# Binding a bacterial helix-turn-helix transcriptional regulator

This site on a bacterial helix-turn-helix transcriptional regulator posed a problem of mixed chemistry. Its largely helical surface combined small nonpolar side chains with backbone polar groups and charges of both signs. Covering nonpolar surface is generally favorable, but polar groups that lose their water need new partners.

Target sequence: MSTPLTDTRQAAAPTPGAEPQPEQVFERAAEVFRLMSAPMRLKIISALCQTEKNVGELLHDVPTTQPNMSQHLNTLYKAGVVGRRREGVQIYYHIADERVAALCRAVCTQIAIDDAH

Starting sequence of the 80-residue minibinder: SELQLKIASTKDWIGITKYEIGRLARAISALEAEIAASSDGEANAKRRRNLKLFKYFYTAARNGLRRFRAKLRRLLREAA

Backbone model:
């Protein structure tokens, strides 16, 4: 079906993924910020920036229930922010997306410095 | 090329991380000087809690730099 001559939809987005659109950038960024919108997930990311950790070590560093910790870890894992590897009977989590970790750290660091004055 | 763009982006993240490390190092040094200059135990207790937090993020930043540098080395080997 034909559209008006000034219809930029045909010129701007005929093939998804061929040319990134500004709206897609904001939508992807919003997804990242939503992942970081929970204080618990920020604490988990920060702890994993120190070293790889299993769930027991994470529970020591970030007090919460084991089911709640596992739910947050699964959310971060499915989003590709953290990875995991098996070592014997233990599963160790680590940072997988260094850019998301760096963003989280930059925000937390600025707040910590500001709050100390 | 796509590989060259990844290399440039990783170099950019290294620069950002170095800047953050420098900022944390200066904040840590300033806080240590304040502790040394004061005999106020309650104020210094708060300063030491902040110092612990700054060092926590400093370690995280150093580890992040190491990981970005490892990524850069892999990308450069792929480009060779």
């Amino acid at each position: 079906m034909s559209t008006p001559l000034t219809d930029t939809r045909q010129a701007a987005a005929p093939t998804p993924g061929a040319e990134p659109q500004p709206e897609q950038v904001f939508e992807r960024a919003a997804e990242v910020f939503r992942l970081m919108s929970a204080p618990m997930r920020l604490k988990i990311i920060s702890a994993l920036c120190q070293t790889e950790k299993n769930v027991g070590e994470l529970l020591h560093d970030v007090p919460t229930t084991q089911p709640n910790m596992s739910q947050h870890l699964n959310t971060l894992y499915k989003a590709g922010v953290v990875g995991r590897r098996r070592e014997g009977v233990q599963i160790y989590y680590h940072i997988a997306d260094e850019r998301v970790a760096a963003l989280c750290r930059a925000v937390c660091t600025q707040i910590a410095i500001d709050d100390a004055h | 090329s796509e590989l060259q763009l990844k290399i440039a982006s990783t170099k950019d993240w290294i620069g950002i991380t170095k800047y953050e490390i420098g900022r944390l190092a200066r904040a840590i040094s300033a806080l240590e000087a304040e502790i040394a200059a004061s005999s106020d135990g309650e104020a210094n207790a708060k300063r030491r809690r902040n110092l612990k937090l700054f060092k926590y993020f400093y370690t995280a930043a150093r580890n992040g730099l190491r990981r970005f540098r490892a990524k850069l080395r892999r990308l450069l080997r792929e480009a060779a």

Every binding outcome here was predicted from a modeled interface, and no structure or affinity was measured. A script made each design by changing the parent sequence, meaning the best design up to that point.

## The second helix, opposite target Cys49 and Glu98

The model suggested that Asn63Glu with Arg67Lys left affinity far lower than before. Binder Asn63 had hydrogen-bonded to the backbone of target Cys49 and Gln50, which glutamate only grazed. Lysine preserved the salt bridge to target Glu98, making position 63 the likelier cause, although contacts with target Ala112 and Ala116 also thinned.

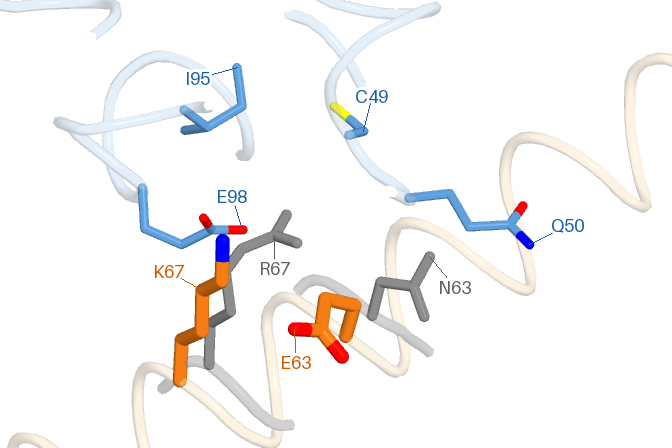
Arg67Lys and Asn63Glu beside target Cys49, Gln50 and Glu98, with old side chains gray, new ones orange and target residues blue. Each close-up shows one of several predicted models, with close polar atoms joined by dashes; the text counts only contacts that most of the models share.

Once Asn63Asp was made alone, the binder was predicted to grip far more loosely than the parent sequence. The model could not place it reliably, so its contacts were unknown. Aspartate resembles asparagine in shape but is charged and lacks the amide donor, which plausibly made it a poor partner for backbone carbonyls.

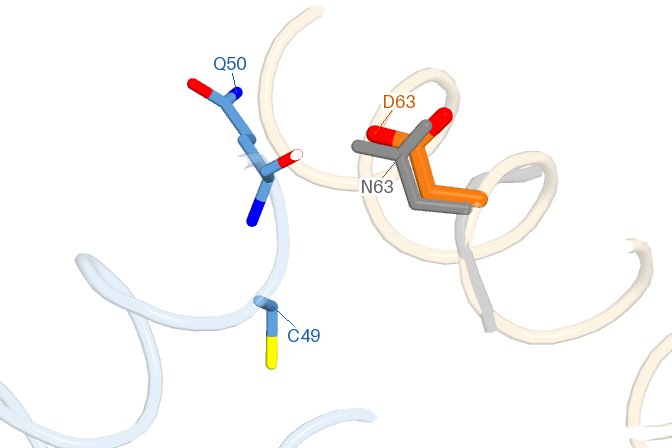
Asn63Asp with target Cys49 and Gln50.

Leu53His with Arg67Asn probably impaired binding, according to the model. Histidine gave up leucine's nonpolar contact with target Ala112, while the neutral asparagine still touched target Glu98 but could not form a salt bridge. Either loss could have been responsible.

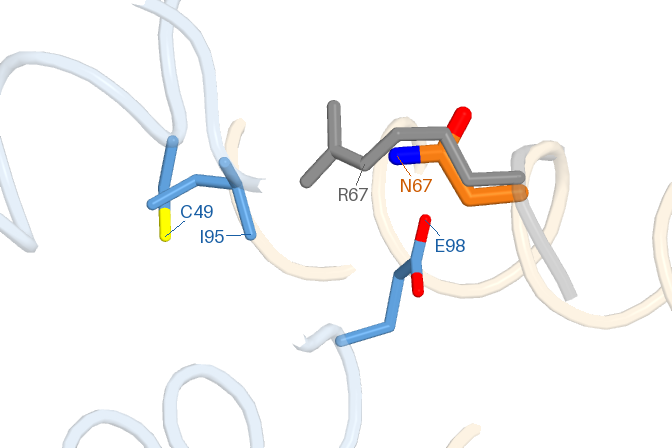
Arg67Asn near target Cys49, Ile95 and Glu98.

The predicted effect of Ala61Gly with Phe68Tyr was detrimental. Glycine lost most of alanine's contact with target Arg105. Phenylalanine had rested against target Glu98, Arg99 and Ala102, whereas tyrosine packed only against Glu98 and hydrogen-bonded to the backbone there and at Arg99. The new bonds apparently did not cover the losses.

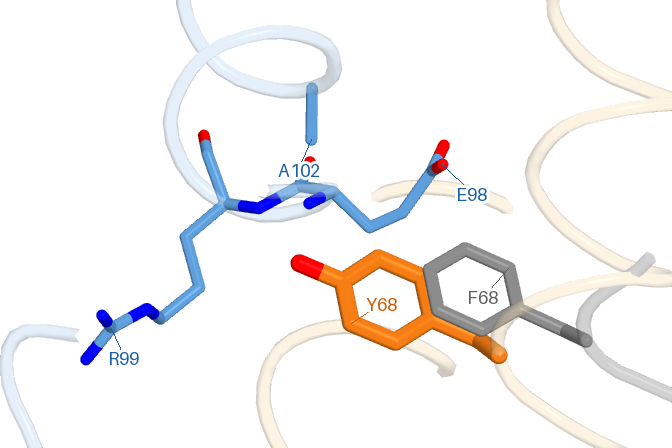
Phe68Tyr beside target Glu98, Arg99 and Ala102.

The modeled complex suggested that Ala60Ile loosened binding relative to the parent sequence. Alanine had touched target Cys49, and isoleucine also reached target Ser46, Gln50 and Arg105. However, binder Tyr56 lost its hydrogen bonds to target Ala47 and Gln50, suggesting that the branched side chain crowded its neighbor out of position.

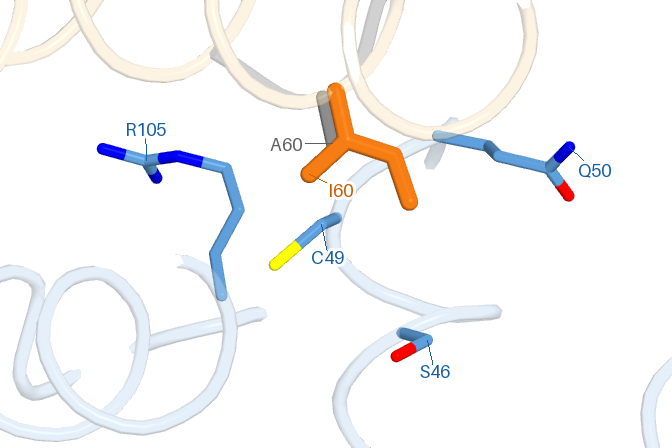
Ala60Ile among target Ser46, Cys49, Gln50 and Arg105.

## The surfaces around target Ile113 and Gln50

Were the binder to take on Arg23Lys, the predicted result would be an improvement in binding. On the first helix, lysine kept arginine's hydrogen bond to target Gln110 and added packing against target Ile113, perhaps through its flexible methylene chain. Binder Glu20 lost a hydrogen bond to target Thr109, and binder Ala61 eased off target Arg105. This design became the parent sequence.

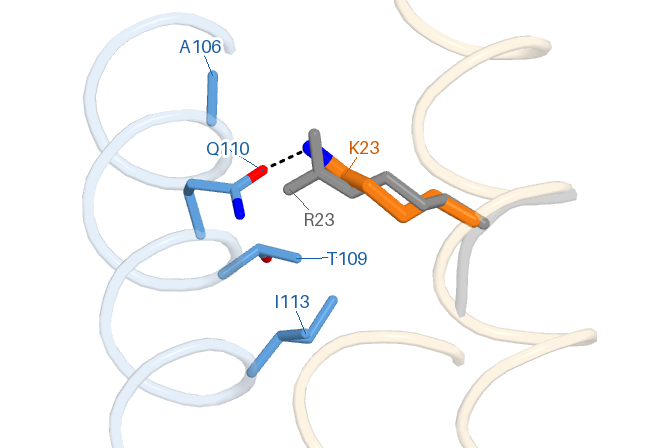
Arg23Lys near target Thr109, Gln110 and Ile113.

The model suggested that Phe54Gln with Asn63Leu left affinity much lower. Binder Phe54 had spanned target Ala112, Ile113 and Ala116, a nonpolar patch of which glutamine retained only Ile113. Leucine lay against target Gln50 without asparagine's hydrogen bonds. A new salt bridge from binder Glu20 to target Arg105 evidently did not compensate.

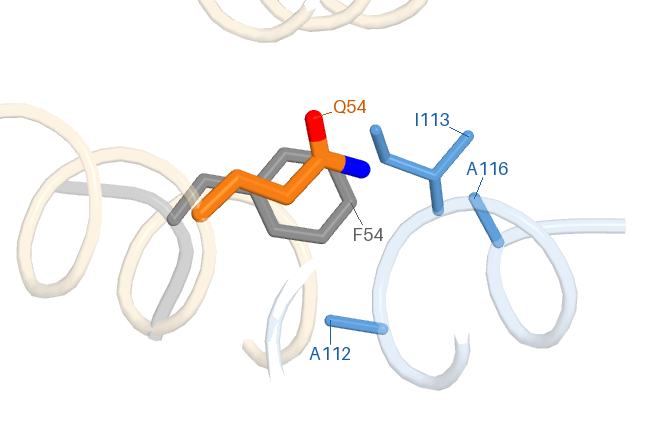
Phe54Gln opposite target Ala112, Ile113 and Ala116.

With Phe54Leu and Tyr56Glu in place, the binder was expected to hold more loosely than the parent sequence. Leucine stayed on target Ala112 and Ile113 but fell short of Ala116. Glutamate lost tyrosine's packing against target Ser46 and Gln50 and its hydrogen bonds to the backbone of target Ser46 and Ala47.

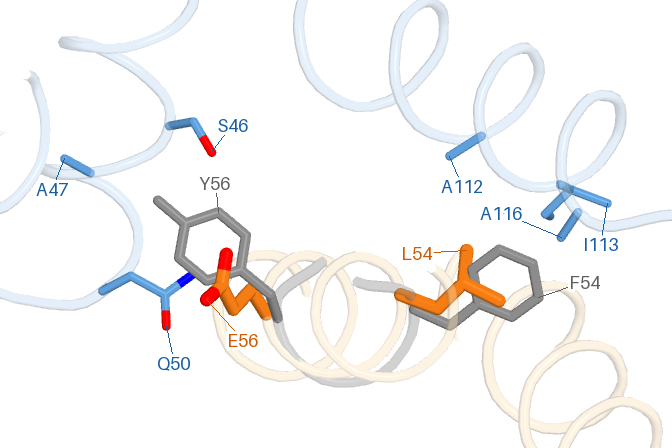
Phe54Leu and Tyr56Glu with target Ser46, Ala47, Gln50, Ala112, Ile113 and Ala116.

Phe54Tyr with Ala60Ser probably impaired binding severely, judging by the prediction. Tyrosine lost contact with target Ala116 despite keeping an aromatic ring, and serine exchanged packing against target Cys49 for a hydrogen bond to target Gln50. Both changes added a hydroxyl where nonpolar contact may have served better.

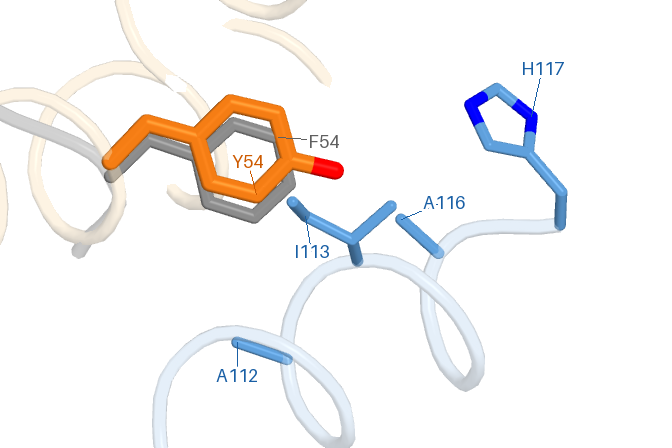
Phe54Tyr near target Ala112, Ile113, Ala116 and His117.

The computed effect of Leu53Phe, Ala60Leu and Arg67Ser together was strongly detrimental. The original side chains had met target Ala112, Cys49 and Glu98, respectively, but no dependable arrangement emerged for the new complex. Crowding by the larger residues and removal of arginine's charge were both plausible causes.

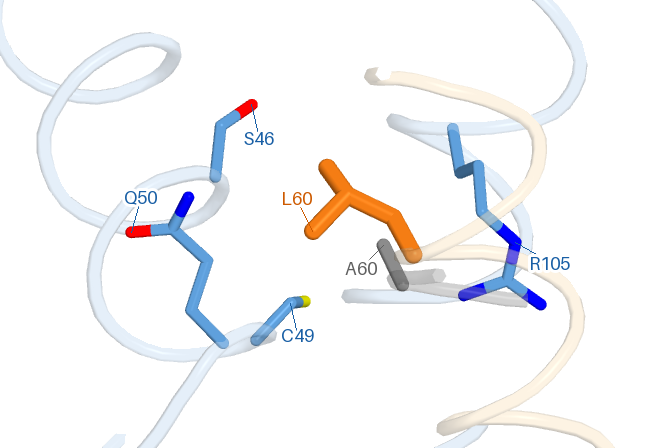
Ala60Leu with target Ser46, Cys49, Gln50 and Arg105.

## Both helices, from target His117 across to Ser46

The modeled complex suggested that Ala30Arg with Ala61Ser tightened binding. Binder Ala30 had made no lasting contact, and arginine only brushed target His117. Serine, like the alanine before it, scarcely met target Arg105, and binder Tyr56 lost its hydrogen bond to target Ser46. The contacts did not explain the gain, and both changes were carried forward.

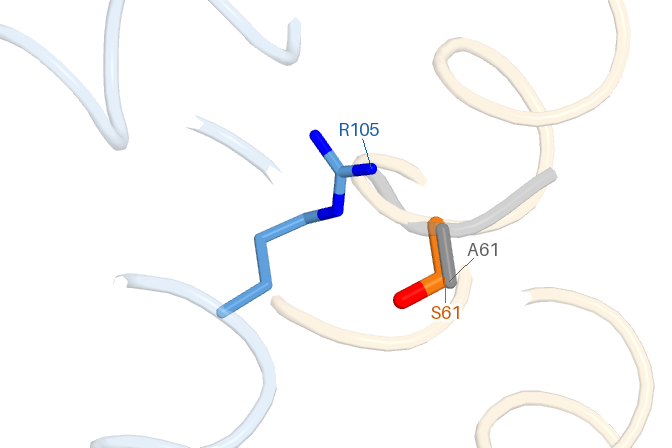
Ala61Ser beside target Arg105.

Were this parent sequence to take on Tyr56Glu alone, the expected result would be weaker binding. The residue's backbone still bonded to target Gln50, but the ring's packing against target Ser46 and Gln50 disappeared, along with the bond to target Ala47. This indicated that the tyrosine side chain mattered even with binder Phe54 intact.

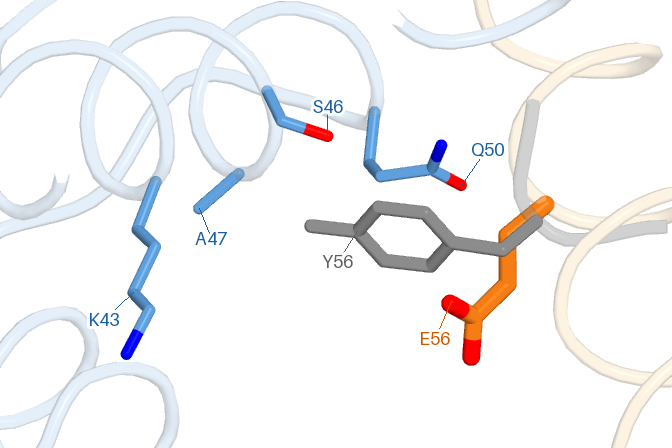
Tyr56Glu near target Lys43, Ser46, Ala47 and Gln50.

The model suggested that Lys6Ile with Arg67Gln left affinity lower than before. Binder position 6 went from no stable contact to a glancing one with target Ser2. Glutamine stayed against target Glu98 without the salt bridge, again pointing to the value of a positive charge there.

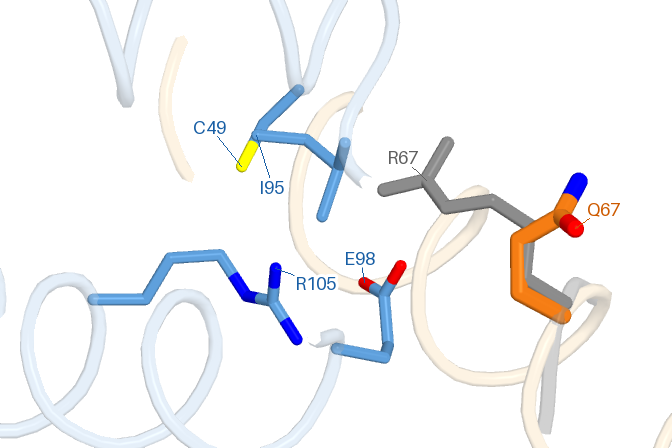
Arg67Gln among target Cys49, Ile95, Glu98 and Arg105.

Once Asn50Arg and Tyr56Ser were made, the binder's predicted grip was far looser. Arginine kept asparagine's contact with target Ala116. Serine hydrogen-bonded to target Gln50 but replaced neither the ring's packing nor its bond to target Ala47. Binder Ala27, Leu53 and Phe54 also lost contacts on the nonpolar patch, suggesting a wider shift in fit.

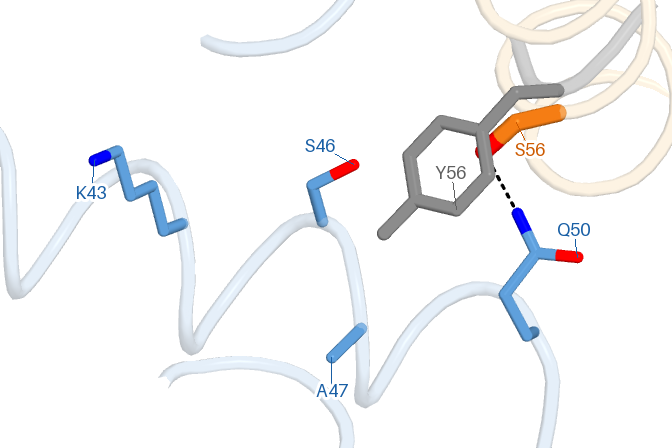
Tyr56Ser near target Lys43, Ser46, Ala47 and Gln50.

Arg67Trp probably impaired binding, according to the model. Tryptophan lay against target Glu98 with no salt bridge, and binder Phe57 lost contact with target Ala112. As a lone change, it gave the clearest sign that bulk could not stand in for charge here.

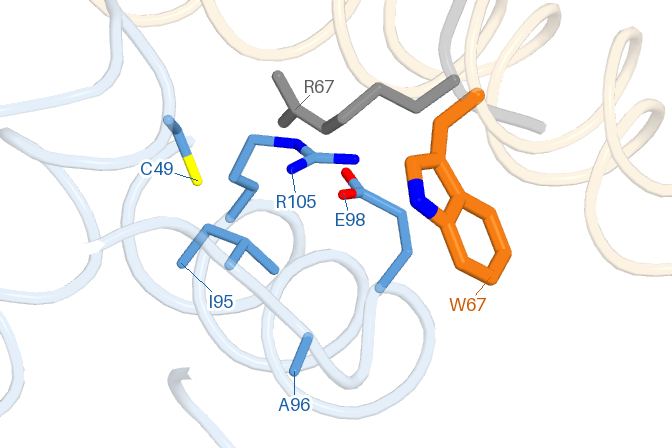
Arg67Trp among target Cys49, Ile95, Glu98 and Arg105.

The predicted effect of Ala27Thr was unfavorable. On the first helix, alanine had fitted against target Ile113, which threonine hardly touched. Binder Asn50 and Phe57 also came away from target Ala116 and Ala112, respectively, as though the branched side chain had wedged the helices apart.

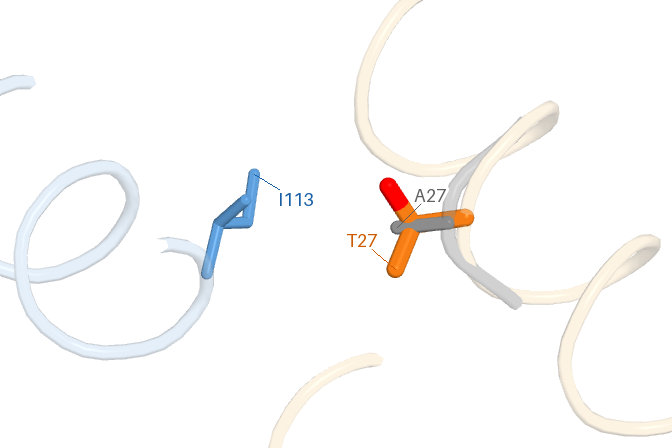
Ala27Thr beside target Ile113.

## Along the target helix from Arg99 to Thr109

The modeled complex suggested that Ser29Ala, Ala60Gly and Lys71Glu together tightened binding. Binder position 29 had no consistent contact before or after, and glycine traded alanine's packing against target Cys49 for faint contacts. Binder Lys71 had lacked a steady partner, whereas glutamate formed a salt bridge with target Arg99. That pairing was a plausible explanation, but no design isolated it. All three changes entered the parent sequence.

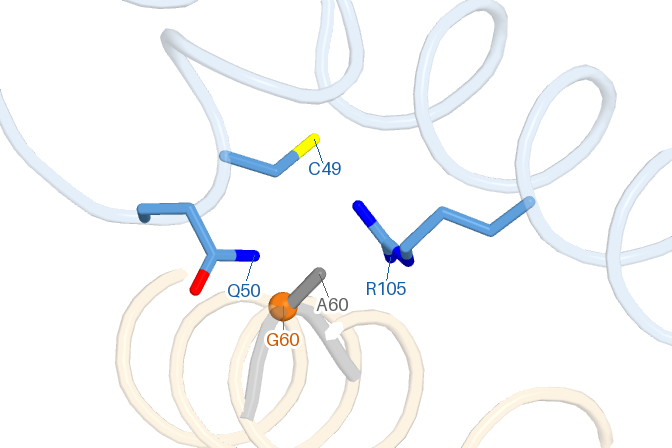
Ala60Gly near target Cys49, Gln50 and Arg105.

Were the binder to take on Glu20Phe and Asn63Leu, predicted binding would stay about the same. Phenylalanine kept glutamate's contact with target Ala106 and added Thr109, although binder Lys23 left target Ile113. Leucine again replaced backbone hydrogen bonds with packing against target Gln50, while binder Arg67 picked up a bond to the backbone of target Cys49. Gains may have offset losses, and the parent sequence was retained.

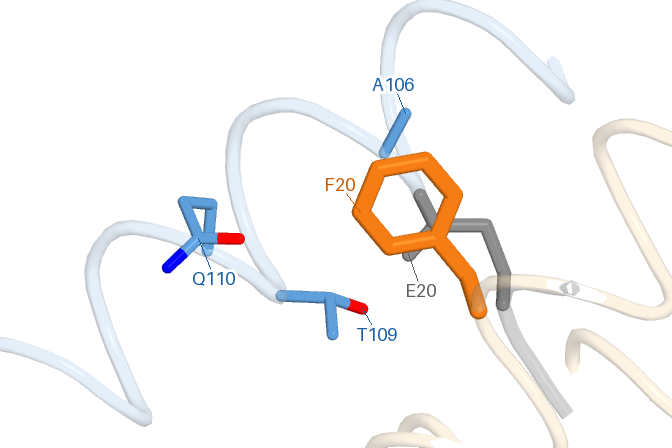
Glu20Phe opposite target Ala106, Thr109 and Gln110.

## The whole interface

The best design carried Arg23Lys, Ser29Ala, Ala30Arg, Ala60Gly, Ala61Ser and Lys71Glu. It was predicted to bind far better than the starting sequence, with a confidently modeled interface.

Final sequence: SELQLKIASTKDWIGITKYEIGKLARAIARLEAEIAASSDGEANAKRRRNLKLFKYFYTGSRNGLRRFRAELRRLLREAA

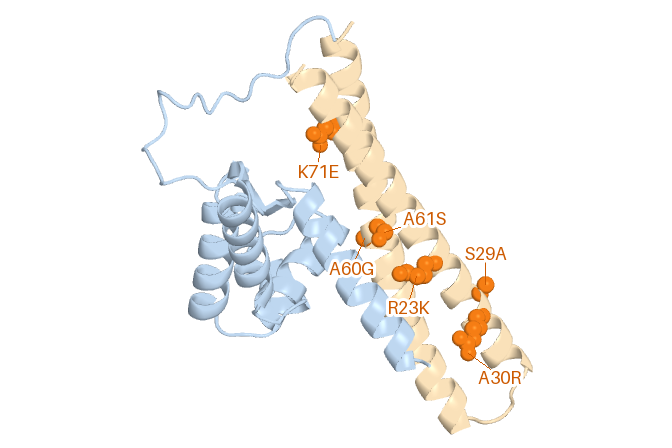
The final complex, with the target pale blue, the binder pale orange and side chains that differ from the start as orange spheres.

The predictions favored nonpolar cover for target Ala112, Ile113 and Ala116, supplied by binder Leu53, Phe54, Phe57 and the small Ala27. Binder Lys23, the only improvement isolated by a single change, joined that packing while hydrogen-bonding to target Gln110. Around target Gln50, the predictions favored an aromatic hydrogen-bonding residue at binder position 56, glycine or alanine at 60, and a neutral amide at 63, although leucine there was tolerated in a design that also carried Phe20.

Opposite target Glu98 and Arg99, the favored design placed complementary charges, binder Arg67 and Glu71, beside the rings of binder Trp13 and Phe68. Binder Ser61 also hydrogen-bonded to target Arg105 in the final model. In the binder, the predictions argued against acids at 56 or 63, branched side chains at 27 or 60, removing the positive charge at 67 and, on the evidence of combined changes only, replacing Phe54.